The starting design is a nanobody set against ADP-ribosylation factor-like protein 3 from Araneoidea spiders, with all three CDRs and part of its framework touching the target. Every structure and binding effect here is computed rather than measured.

Target sequence: MSVLLNAAENKWKACMIVGGCAVVGISAYTFYSYYQNKRRMIDEGFEDISIIDDSVKKILVLGLSGAGKSTFLCQLSLSENNSMLPDNSGGLNVVSVHCKKGRVLNFSEMGGSENIRMYWYNFVQDTDLLIYIVDSTDEHRLAESVKELRILTACDKLKKTPIIILANKQDLQNAASPESIAAAFGIPELSRQNKIAVFPLEMPPDSDGVSQSVLKVKKIAIDLCLGK

Starting nanobody: EVQLQASGGGLVQAGGSLRLSCAASRSLFRSGWFGWYRQAPGKQRELVASIIGDDIKVYPDSVKGRFAISRDNAENTVYLQMNSLKPEDTAVYYCNTFTSSGRDFWGQGTQVTVSS

Numbering is sequential along each chain. The nanobody's W33, Y37, N96, F98 and D104 surround target K195. In CDR2, I52 and I56 cover a hydrophobic patch formed by target F199, I220 and L224, while R30 in CDR1 pairs backbone to backbone with target K228. This design is the first baseline, and each design is built from and compared with the best so far.

The first substitution is D54N in CDR2, where the aspartate forms salt bridges with target K219 and K228. The predicted loss is large, and the model cannot place the nanobody reliably. Asparagine is similar in size but neutral, so the charge probably anchors this loop.

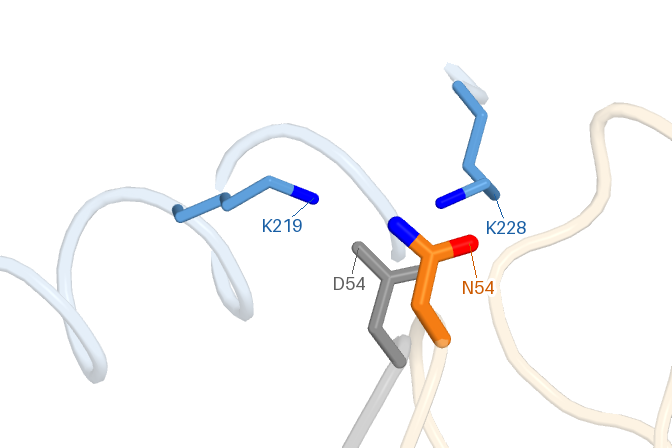
D54N laid onto the earlier pose by target K219 and K228, with the old side chain gray, the new one orange and target residues blue. Throughout, dashed lines are the polar contacts of just the one model drawn; some don't hold up in repeat predictions, and the text doesn't count them.

G32A adds a methyl group to a CDR1 glycine that only grazes target D223 and L224. It is predicted to be helpful. Alanine rests against both, and neighboring W33 gains contact with target P162 and A197, suggesting that the methyl fills a small gap. This design becomes the baseline.

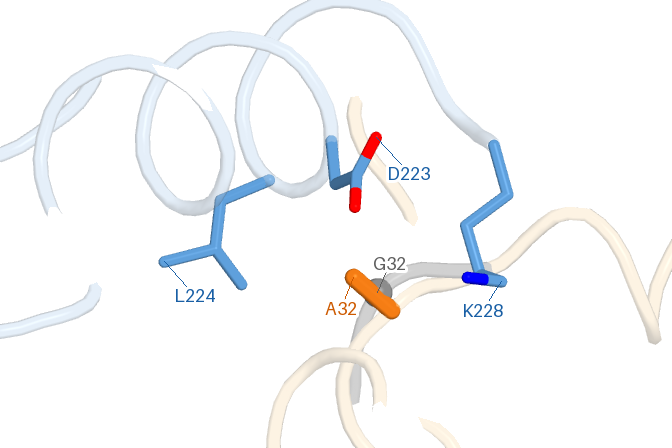
G32A with target D223, L224 and K228.

In CDR3, N96D replaces an asparagine that hydrogen-bonds to target K195. The substitution is predicted to be harmless, with no gain, and is not kept. The hydrogen bond becomes a salt bridge, which may add little because the nanobody's D104 already pairs with that lysine.

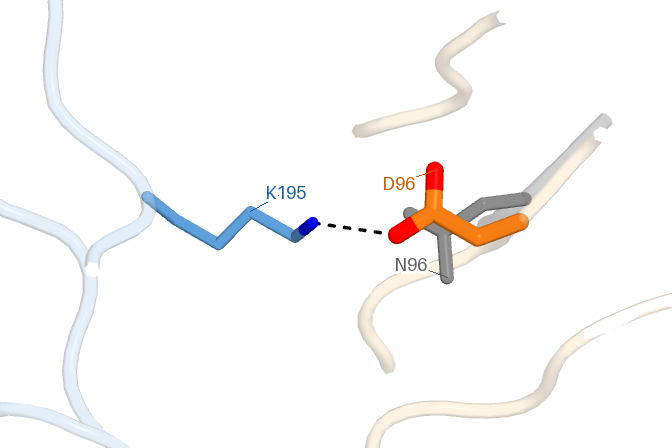
N96D with target K195.

D104Y exchanges that CDR3 aspartate, the charged partner of target K195, for an aromatic ring. The design is far less likely to bind, by the model. The nanobody adopts a different pose, with the tyrosine against target L92 and V94 and hydrogen-bonded to the L92 backbone. Losing the salt bridge plausibly undoes the original arrangement.

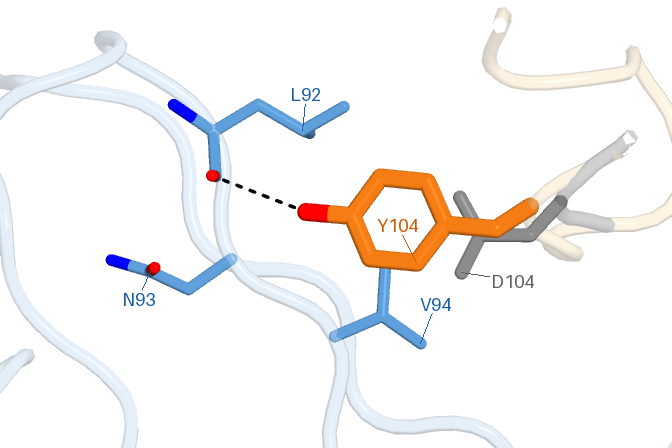
D104Y with target L92, N93 and V94, the old binder laid onto the new pose.

I56D puts an acid in CDR2, where isoleucine lies against target F199 and I220. This is predicted to stabilize the complex. Aspartate keeps the F199 contact and forms a salt bridge with target K216, while the nanobody's I52 also reaches F199. The position seems to border the hydrophobic patch, where a charge can find a partner. D56 joins the baseline.

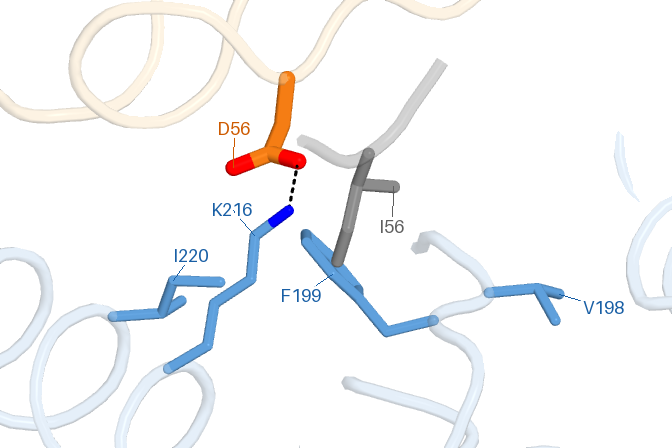
I56D with target V198, F199, K216 and I220.

S100A removes the hydroxyl from a CDR3 serine that touches target C225 and L226 and makes a backbone-mediated hydrogen bond with target K57. The result is a predicted loss, so serine stays. Alanine preserves the packing but not the hydrogen bond, which is the likely cost.

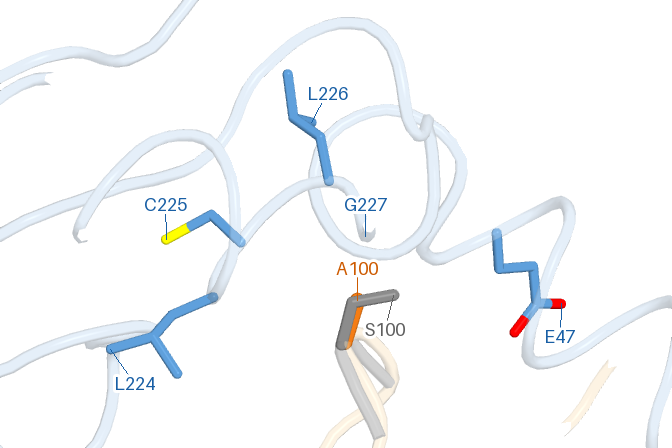
S100A with target E47, L224, C225, L226 and G227.

The next design combines R30D, G53N, D56L and K57T. Beforehand, R30 pairs with the backbone of target K228, G53 brushes that residue, D56 meets target F199 and K216, and the nanobody's K57 has no stable partner. Together they are predicted to be harmful and are dropped. The pose shifts: D30 keeps the backbone bond and N53 hydrogen-bonds to target D223, but L56 gives up the salt bridge, and W33 and F98 lose some packing. No single substitution can be blamed.

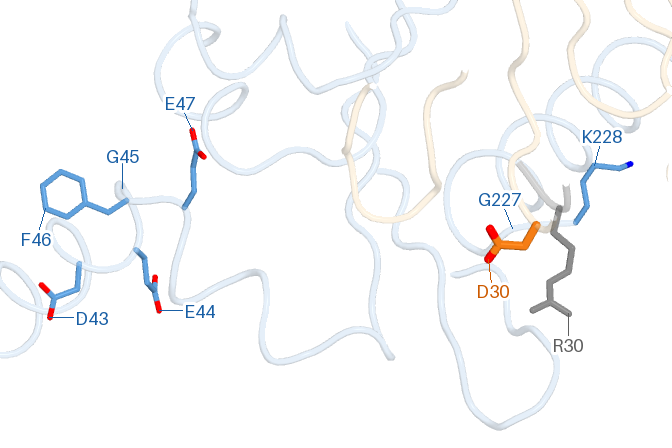
R30D with target D43, E44, G45, F46, E47, G227 and K228.

V58Q lengthens a CDR2 residue that has no lasting contact with the target. The design is more likely to bind, by the model, and becomes the baseline. Glutamine lies against target A197 and hydrogen-bonds to the backbone of V198. Reaching this strand with a polar side chain apparently outweighs the packing that W33 loses at target P162, I164 and A197.

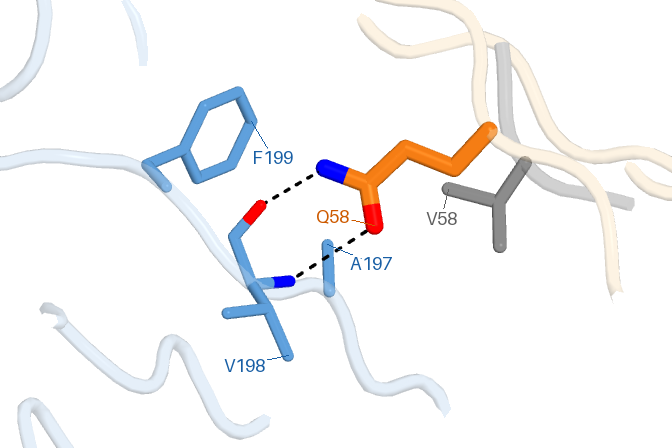
V58Q with target A197, V198 and F199.

S27A alters a CDR1 serine that skims target G45. The model predicts essentially no change, and the baseline stands. Alanine has no persistent contact, consistent with a peripheral position that contributes little.

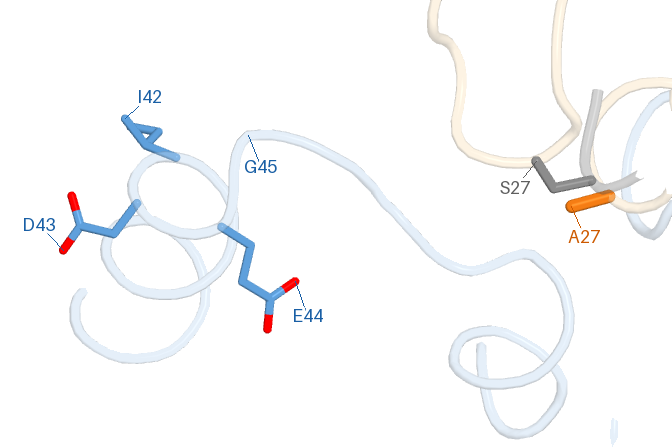
S27A with target I42, D43, E44 and G45.

N96L makes position 96 hydrophobic, where the baseline's asparagine now only lightly touches target K195. It is predicted to destabilize the complex severely. Leucine finds no regular partner, the pose shifts, and the contacts of F98 with target K160 and S100 with target K57 disappear. Since aspartate is tolerated here, the space beside the lysine probably needs a small polar group.

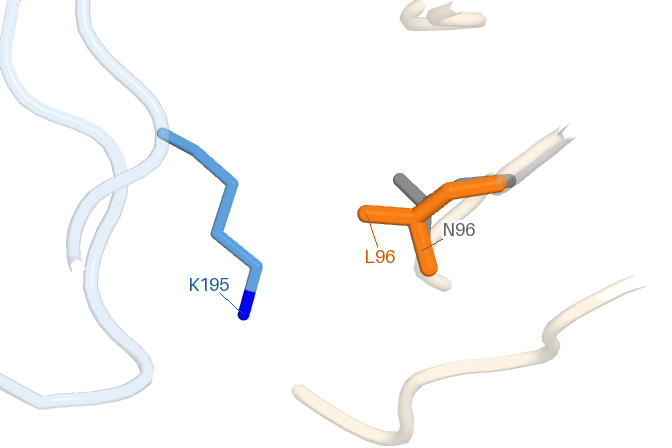
N96L with target K195.

S27R, W33Y, Q58Y and R103F come together. In the baseline, W33 rests on target K195 and I196, Q58 holds target A197 and V198, and S27 and R103 just reach target G45 and I42, respectively. A large predicted loss follows, and none is kept. The model finds no dependable placement, so there are no new contacts to explain the result. Disturbing W33 or Q58 is a plausible cause, but neither is tested alone.

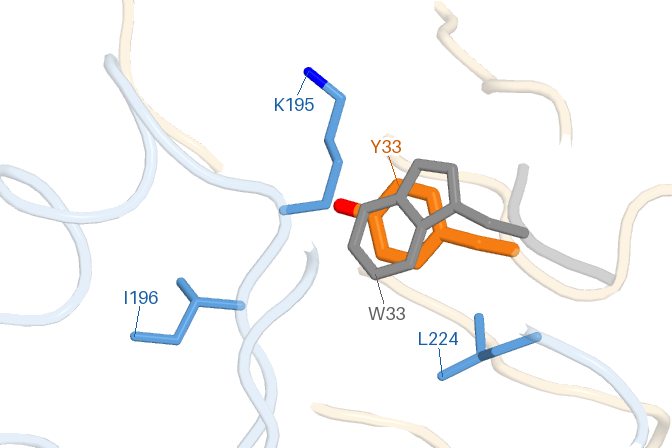
W33Y with target K195, I196 and L224.

D104S puts a small, neutral side chain in place of the aspartate paired with target K195. This is predicted to be very harmful. Serine makes only glancing contact with the lysine. With both a small and a bulky neutral residue faring badly, the missing charge is the likeliest explanation.

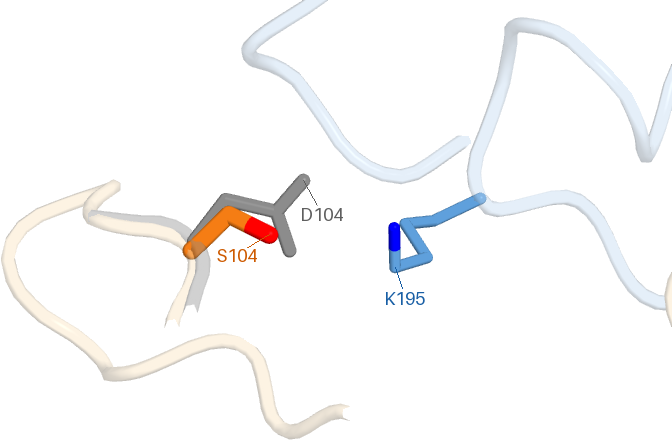
D104S with target K195.

Another design combines F34W, D56L, F98L and G102R. F34 has no consistent target contact, D56 meets target F199 and K216, F98 lies against target K160, P162 and K195, and G102 grazes K160. The set gives a predicted gain and becomes the baseline.

In a shifted pose, R102 stretches along target D126, T127, D128 and K160, forming a salt bridge with D128. L98 retains P162 and K195, L56 retains F199, W34 still has no partner, and CDR1 adds contacts with target K228. Arginine suits the acidic loop it reaches, but the credit cannot be divided. D56L also appears in an earlier combination predicted to be harmful, so its own effect is unresolved.

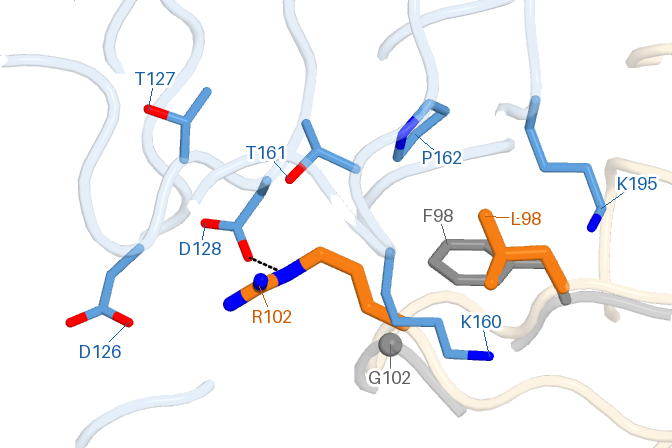
G102R and F98L with target D126, T127, D128, K160, T161, P162 and K195.

R30K shortens a CDR1 arginine that has both a backbone pairing and a further hydrogen bond with the main chain of target K228. It is predicted to be neutral, and arginine stays. Lysine keeps only the backbone pairing, suggesting that the extra bond matters little.

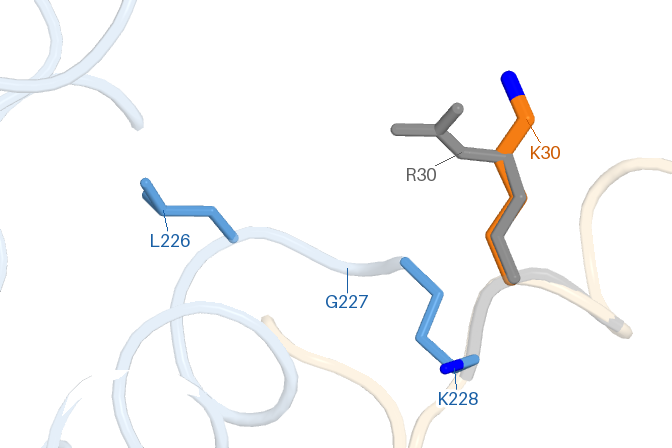
R30K with target L226, G227 and K228.

D104E lengthens the aspartate, which now forms salt bridges with target K160 as well as K195. The design is about as likely to bind, by the model, and is not adopted. Glutamate keeps these bridges, supporting the inference that charge matters more here than exact length.

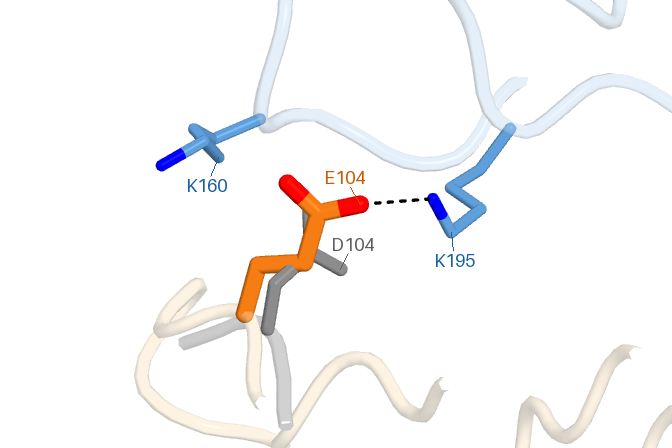
D104E with target K160 and K195.

S31G removes a CDR1 side chain that sits at the fringe of target K228. The substitution is predicted to be harmless but brings no benefit, leaving the baseline unchanged. Glycine makes no sustained contact, and the serine's light touch seems dispensable.

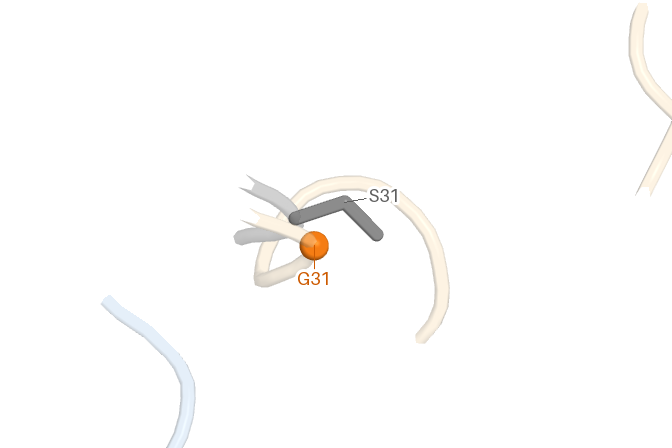
S31G, with no target residue close enough to be drawn.

The best design overall carries G32A, F34W, I56L, V58Q, F98L and G102R relative to the start. It is far more likely to bind, by the model, and its interface is predicted with confidence.

Final nanobody: EVQLQASGGGLVQAGGSLRLSCAASRSLFRSAWWGWYRQAPGKQRELVASIIGDDLKQYPDSVKGRFAISRDNAENTVYLQMNSLKPEDTAVYYCNTLTSSRRDFWGQGTQVTVSS

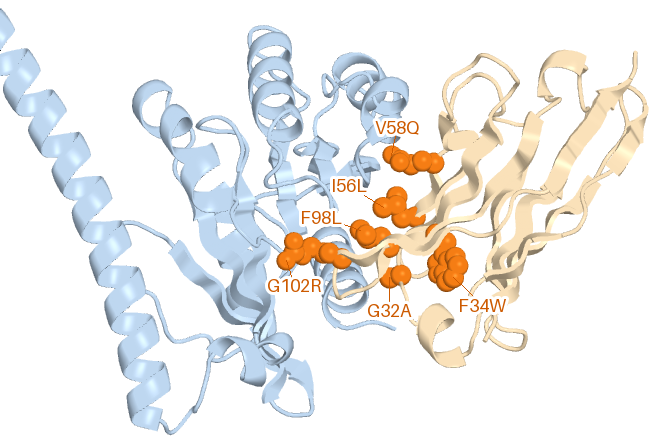
The final complex, with the target pale blue, the binder pale orange and side chains that differ from the start as orange spheres.

Against this target, the predictions most clearly favor acids facing its lysines: aspartate at nanobody position 54 for target K219 and K228, and aspartate or glutamate at 104 for target K160 and K195. They also favor asparagine or aspartate at 96 beside K195, and serine at 100 for the hydrogen bond with target K57. Alanine at 32 fits against target D223 and L224, and glutamine at 58 reaches the backbone of the target strand around V198.

W33 carries much of the final packing, and arginine at 102 complements target D128, though neither is tested alone. Position 56 can meet target F199 with either an acidic or an aliphatic side chain, and positions 27, 30 and 31 tolerate the modest changes tried singly. The predictions argue most strongly against neutralizing position 54 or 104, or placing a hydrophobic residue such as leucine at 96.